# Mutating a minibinder against a Virgibacillus recombinase family protein

The target, a recombinase family protein (or possibly one domain of it) from an unclassified Virgibacillus: MKCVAYVRTASKNNEVALTKQMEMIKEFISEKNWKLDSVYTDVESGVKVNENLHKMIEDAQKGKIDVIVAADTTRILRTKEMANVLGKLYELNKVHLITVDNRINTFLNDDITVLNVYAYLNECEAKVMSQRIKDGKRFKKQKS

The starting binder, 85 residues long: SEEAKRMRARLAYFRGRVEYIDENKENFTIEEFKEVLEELSGFMQELVDKEDKSEDDLEVMKEIKEMMIKLDDLIQEKSEKEKQQ

This is the structural model for those sequences.
């Protein structure tokens, strides 16, 4: 079984965020006795947006990937389009998606329409945050 | 304002509906959970598209998010039980 990690940071120099994601993913994979085959990393920039996400999708379509692991939904389910693409990978190519935060696990739940819930919520939060930054306001953290 | 009152009444309606569903989840189908999710996403979208959001708008959006996550949890839980049968 070919297991890959997808990690993403908003900043080129945010090694702490990448290291934290990789530690979570490696611990999760180790607990399952899986081998990590490769890691796809995106650093958000104005020129090469989602370059390695697209490469990962191409590799998955070629049968090189059986399961994708991400730390949480905000790293990989950021738009409706991403949910649709990942859902098709599951349905057509039998590529599983798991998040370490246990919000997504296609081994346990094959109703992939729930991918749309998290993609939608993540997209909404990003849009509201962008609107508040343009208006000179900070988005207040929600109480838990 | 009248808009704020309508928004709060609509939120209260969904809060009560989701609470009832959660308390009686054995009596509902996955499709019924998805129908409420779709209605909540419509409500959320109206707020996302709103200009000059107030703090009340943001608090309502937080509650909608929590309800949508709750319904998703219910869908996943029921889906897992049905596959074990």
């Amino acid at each position: 079984m070919k297991c890959v990690a997808y990690v993403r940071t908003a900043s080129k120099n945010n090694e702490v965020a990448l290291t934290k994601q990789m530690e979570m993913i490696k611990e999760f994979i180790s607990e399952k006795n899986w081998k990590l085959d490769s890691v796809y990393t995106d650093v958000e920039s104005g020129v090469k947006v989602n370059e390695n996400l697209h490469k990962m999708i191409e590799d998955a379509q070629k049968g090189k990937i059986d399961v994708i692991v991400a730390a949480d939904t905000t790293r990989i389910l950021r738009t409706k389009e991403m949910a649709n693409v990942l859902g098709k990978l599951y349905e057509l190519n039998k590529v599983h998606l798991i998040t370490v935060d246990n919000r997504i696990n296609t081994f346990l739940n094959d109703d992939i329409t729930v991918l749309n819930v998290y993609a939608y919520l993540n997209e909404c939060e990003a849009k509201v945050m962008s609107q508040r930054i343009k208006d000179g306001k900070r988005f207040k953290k929600q109480k838990s | 304002s009248e808009e704020a009152k309508r928004m709060r009444a609509r939120l209260a309606y969904f809060r009560g509906r989701v609470e009832y569903i959660d308390e009686n989840k054995e009596n509902f189908t996955i499709e019924e959970f998805k129908e409420v999710l779709e209605e909540l996403s419509g409500f959320m979208q109206e707020l996302v598209d709103k200009e000059d959001k107030s703090e009340d708008d943001l608090e309502v959006m937080k509650e909608i998010k929590e309800m949508m996550i709750k319904l998703d949890d219910l869908i996943q839980e029921k889906s897992e039980k049905e596959k074990q049968q």

The site covers the target's loop residues from Arg103 to Asp111 and the helical stretch that follows, where a nonpolar patch around Val114, Val117, Tyr120 and Leu121 leads into a more charged region that includes Glu125, Lys127 and Arg132. The binder faces it with helices 2 and 3 and the loop between them.

Every structure and binding outcome here comes from computation, not experiment. Each mutant is built on and compared with the parent, the best design so far.

## V48T, Q76E and E80D

What happens with V48T in helix 2 and Q76E and E80D in helix 3? Predicted affinity decreases sharply, and the mutant has no reliable placement on the target. In the parent, Val48 packs against the target's Cys124 and Lys127, Gln76 hydrogen-bonds to the Arg103 backbone, and Glu80 lies against Leu108. The mutations add polarity, add charge and shorten a side chain, respectively, but their effects cannot be separated.

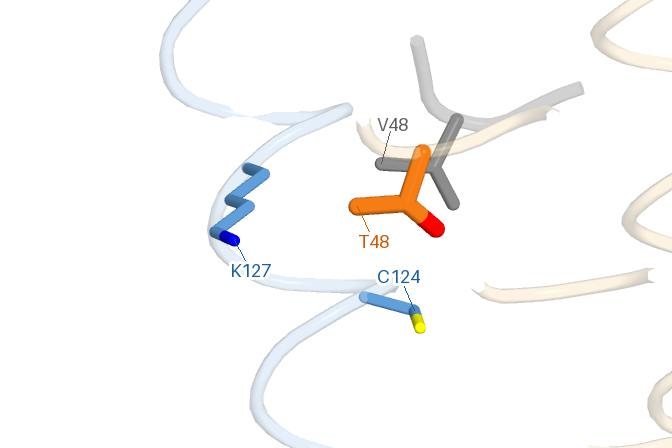
V48T beside the target's Cys124 and Lys127, with the old side chain gray, the new one orange and target residues blue. The close-ups each come from a single predicted structure, whose polar contacts are dashed; the discussion ignores those that don't recur across predictions.

## K34L

How does leucine fare in place of Lys34 in helix 2? It brings a large decrease in predicted affinity, leaving the binding geometry uncertain. Lys34 forms a salt bridge with the target's Asp111. Leucine cannot, which suggests that this charge pair helps anchor the binder.

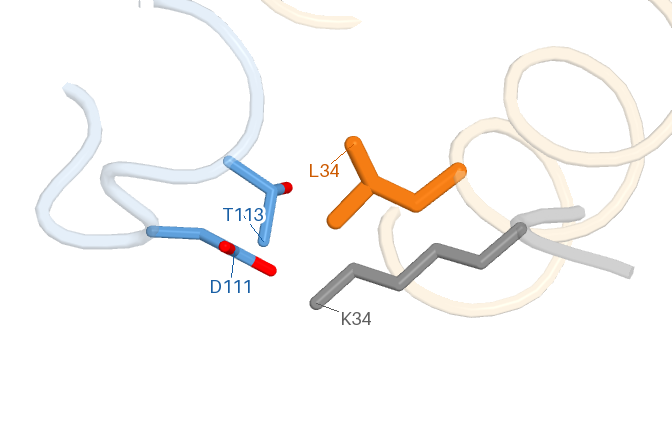
K34L with the target's Asp111 and Thr113.

## M68G

What does glycine do at position 68 in helix 3? Predicted affinity decreases steeply, and no dependable complex emerges. Met68 rests on the target's Tyr120 and Leu121. Glycine has no side chain to cover this nonpolar surface and may also weaken the helix.

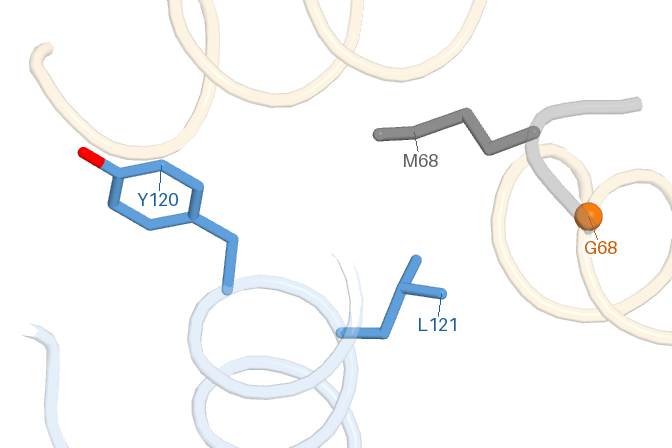
M68G with the target's Tyr120 and Leu121.

## D73E

What follows from lengthening Asp73 in helix 3 to glutamate? Predicted affinity decreases. Asp73 only grazes the target's Arg103 and Tyr118, whereas Glu73 makes a salt bridge with Arg103. Elsewhere, the binder's Asp49 loses its salt bridge to Lys127. This exchange does not clearly explain the decline, but it shows that a new charge pair need not improve a design.

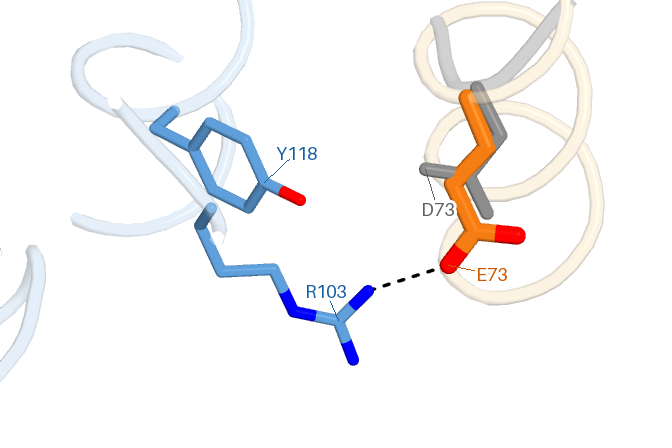
D73E with the target's Arg103 and Tyr118.

## L37M

How does methionine compare with Leu37 in helix 2? The result is a decrease in predicted affinity. Leucine packs against the target's Val117, while methionine hardly reaches it. Other contacts shift too, and the binder's Ser79 loses its hydrogen bond to Asn109. The branched side chain may simply fit better here.

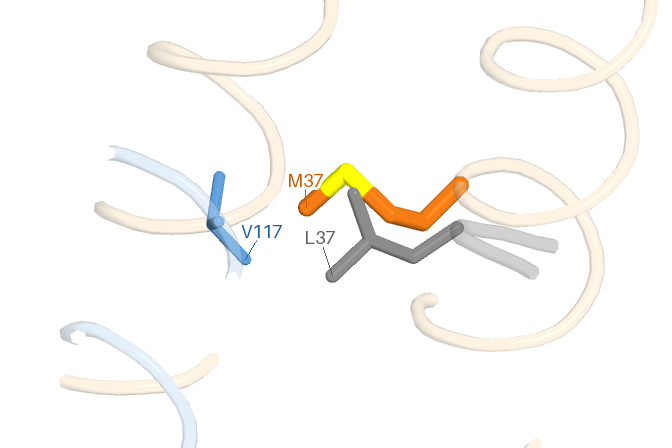
L37M with the target's Val117.

## L37S

And with serine at the same position? Predicted affinity decreases greatly, and the binder cannot be positioned with confidence. Small, polar serine is probably a poor substitute for leucine against the target's nonpolar Val117, though there is no trustworthy structure to confirm this.

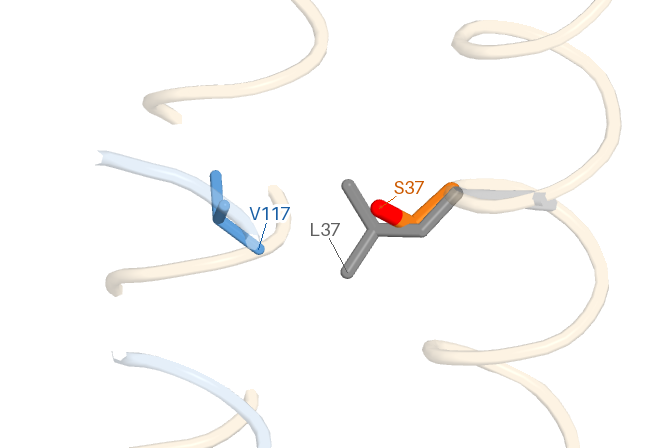
L37S, laid onto the parent's pose, with the target's Val117.

## M61Y

What comes of replacing Met61 in helix 3 with tyrosine? Predicted affinity increases, and this mutant becomes the parent. Met61 packs against the target's Val128. Tyr61 keeps that contact and hydrogen-bonds to both the side chain and backbone of Glu125. A ring tipped with a hydroxyl seems well suited to a spot where nonpolar and acidic residues meet. The gain comes even though the binder's Leu37 slips off Val117.

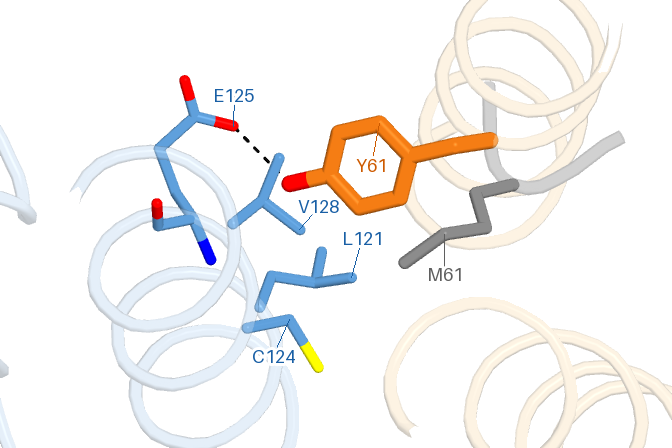
M61Y with the target's Leu121, Cys124, Glu125 and Val128.

## D72E

What is the effect of glutamate in place of Asp72 in helix 3? There is an increase in predicted affinity, so D72E is carried forward. Asp72 lies against the target's Val114 and Val117, and Glu72 against Val114 alone, so the contacts do not explain the gain. Perhaps the longer side chain holds its charge farther from the valines, or suits the helix better.

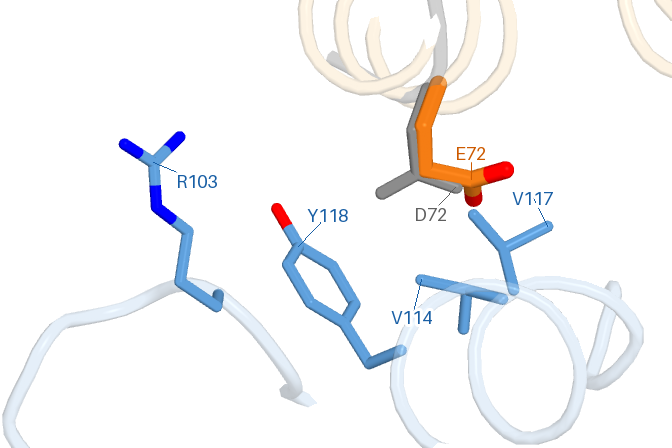
D72E with the target's Arg103, Val114, Val117 and Tyr118.

## M44A, D73V and K83R

How does the binder respond to M44A in helix 2 with D73V and K83R in helix 3? Predicted affinity decreases substantially. Alanine gives up most of Met44's packing on the target's Tyr120. Valine loses the salt bridge to Arg103 that Asp73 makes in the current parent. Arg83 only brushes the target loop, where Lys83 hydrogen-bonds to the Phe107 backbone. This mutant alone cannot show which loss matters most.

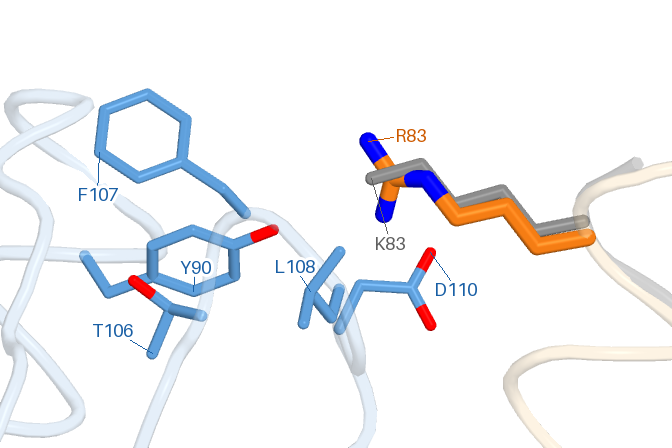
K83R with the target's Tyr90, Thr106, Phe107, Leu108 and Asp110.

## K34E, E80L and K83E

What if K34E in helix 2 accompanies E80L and K83E in helix 3? The decrease in predicted affinity is large. Glu34 loses the salt bridge with the target's Asp111, and Leu80 does not keep Glu80's contact with Leu108. Glu83 gives up the hydrogen bond to Phe107 and brings a negative charge near Asp110. Reversing charges beside these aspartates is a plausible cause, consistent with K34L, although no mutation is isolated here.

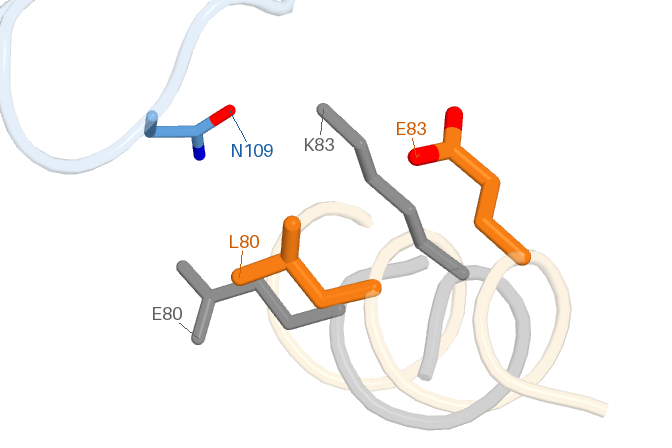
K83E and E80L near the target's Asn109, with the old binder laid onto the new pose.

## K83R

What does K83R do on its own? Predicted affinity is essentially unchanged, and the parent keeps its lysine. Arg83 preserves the hydrogen bond to the target's Phe107 backbone and also leans on Leu108. The earlier decline with M44A and D73V therefore probably owes more to one or both of those mutations.

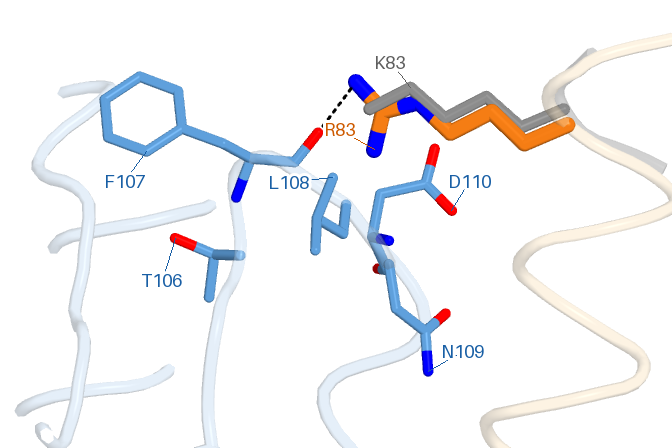
K83R with the target's loop from Thr106 to Asp110.

## K53R, Y61W and I69T

Where does K53R in the binder's loop lead when combined with Y61W and I69T in helix 3? Predicted affinity decreases markedly. Arg53 retains lysine's hydrogen bond to the target's Gln131 and adds packing. Trp61 lies against Glu125, Val128 and Met129 but lacks tyrosine's hydrogen bonds to Glu125, and Thr69 loses most of isoleucine's contact with Leu121. The missing hydroxyl at 61 is a reasonable suspect, though the other mutations may contribute.

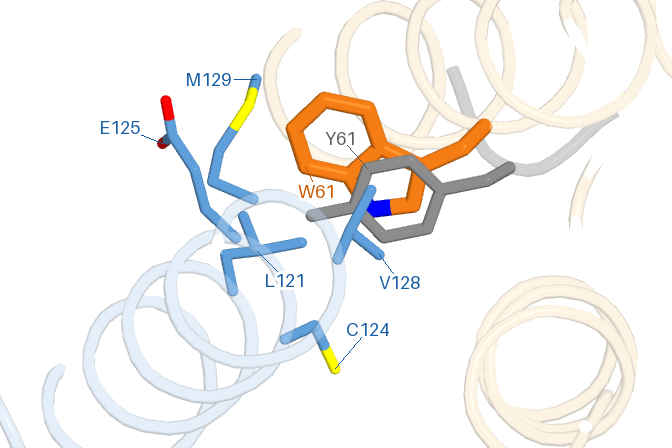
Y61W with the target's Leu121, Cys124, Glu125, Val128 and Met129.

## L58Y, E72L and E80W

What do L58Y, E72L and E80W, all in helix 3, do together? Predicted affinity increases, and all three pass into the new parent. Leu58 packs only on the target's Arg132, while Tyr58 also reaches Val128 and hydrogen-bonds to Asp135 and the Arg132 backbone. Leu72 extends the contact with Val114 to Val117 and Tyr118, putting a nonpolar side chain on a largely nonpolar surface. Trp80 rests on Leu108, as glutamate does. The gain belongs to the combination.

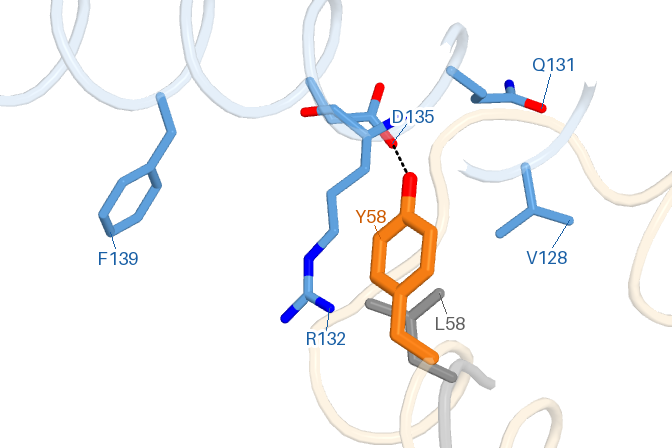
L58Y with the target's Val128, Gln131, Arg132, Asp135 and Phe139.

## L72D

What happens when position 72 returns to aspartate? Predicted affinity decreases. Asp72 still touches the target's Val114 and Val117 but loses leucine's contact with Tyr118. Because it does worse than either leucine or glutamate, a short side chain holding charge close to this patch appears unfavorable.

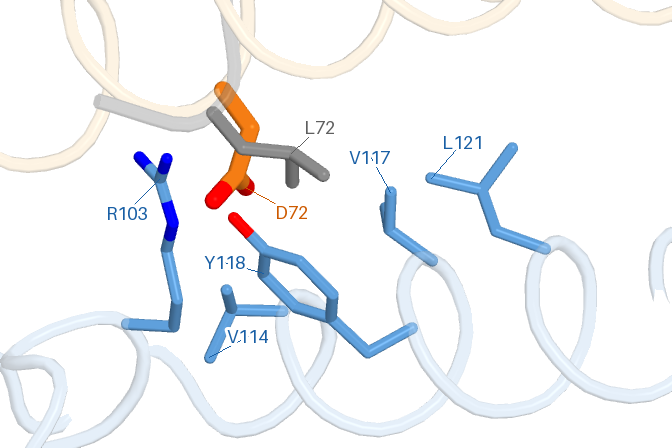
L72D with the target's Arg103, Val114, Val117, Tyr118 and Leu121.

## D52N

How does asparagine fare in place of Asp52 in the binder's loop? Predicted affinity holds about level, and the parent stays. Asp52 sits near the target's like-charged Asp135 but also forms a salt bridge with Arg138. Asn52 is neutral and scarcely meets Arg138, so the lost repulsion and lost attraction may cancel.

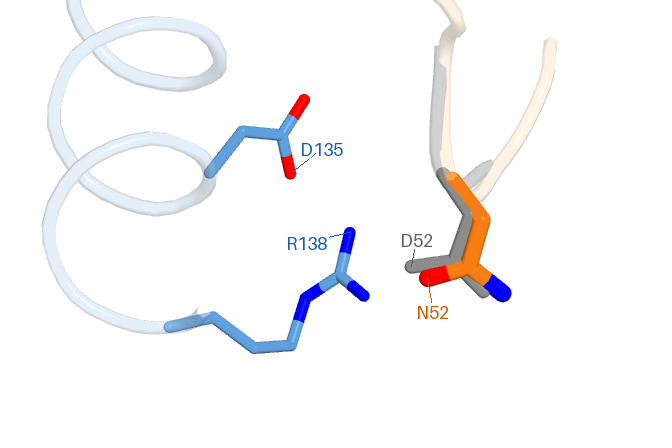
D52N with the target's Asp135 and Arg138.

## L37G, D49R and I69E

What results from L37G and D49R in helix 2 with I69E in helix 3? Predicted affinity decreases. Gly37 loses the packing on the target's Val117, and Glu69 makes only glancing contact with Arg103, where Ile69 packs. Neither Asp49 nor Arg49 holds a lasting contact. Lost packing may be responsible, but the decline is milder than with L37S in an earlier parent, so side-chain size at 37 cannot be the whole explanation.

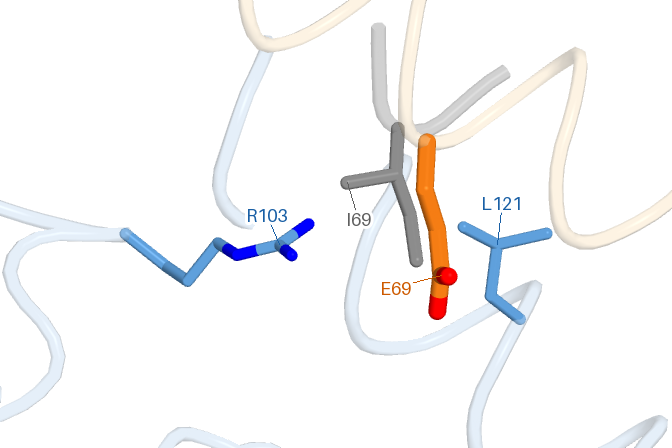
I69E with the target's Arg103 and Leu121.

## K62Y

What does tyrosine do in place of Lys62 in helix 3? Predicted affinity stays much the same, and the mutation is not kept. Lys62 has no persistent contact, and Tyr62 merely skims the target's Glu125, Val128, Met129 and Arg132. This position seems too peripheral for a ring to add much.

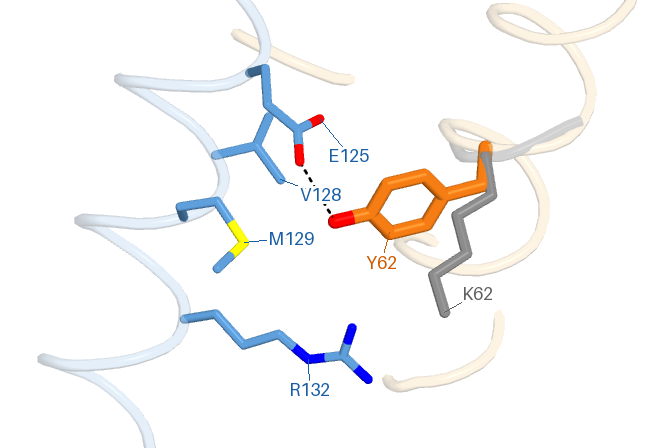
K62Y with the target's Glu125, Val128, Met129 and Arg132.

## The best design

The best design carries L58Y, M61Y, D72L and E80W relative to the start. Its predicted affinity is far higher, and its interface is modelled with confidence.

Its sequence: SEEAKRMRARLAYFRGRVEYIDENKENFTIEEFKEVLEELSGFMQELVDKEDKSEDDYEVYKEIKEMMIKLLDLIQEKSWKEKQQ

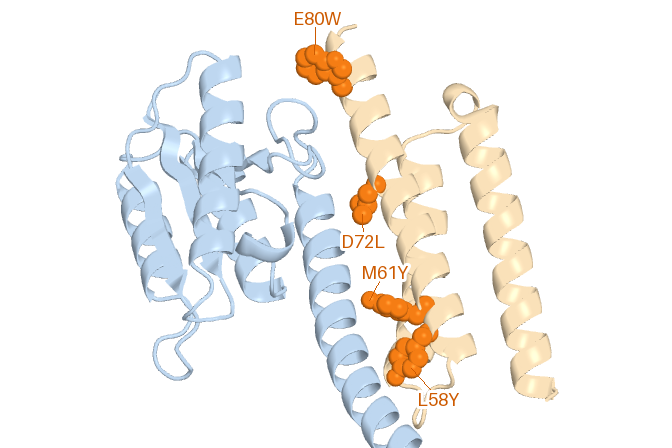
The final complex, with the target pale blue, the binder pale orange and side chains that differ from the start as orange spheres.

## What this target wants

The predictions favor nonpolar side chains along the target's nonpolar patch: the binder's Leu37 on Val117, Met68 on Tyr120 and Leu121, and Leu72 on Val114, Val117 and Tyr118. Met44 and Val48 continue this surface, though they are changed only in combinations.

Farther along the target helix, the predictions favor tyrosines that both pack and hydrogen-bond, with Tyr61 at Glu125 and Val128, and Tyr58 at Arg132 and Asp135. The evidence is firmer for Tyr61, which is tested alone. Near the target's acidic loop residues, they favor Lys34 opposite Asp111 and either lysine or arginine at 83. Trp80 is accommodated on Leu108, but its own contribution is unknown.

The predictions argue against stripping the side chain from 68, replacing Leu37 with serine or methionine, removing the positive charge at 34, lengthening Asp73 or placing aspartate at 72. The substitutions tried at 52 and 62 make little difference.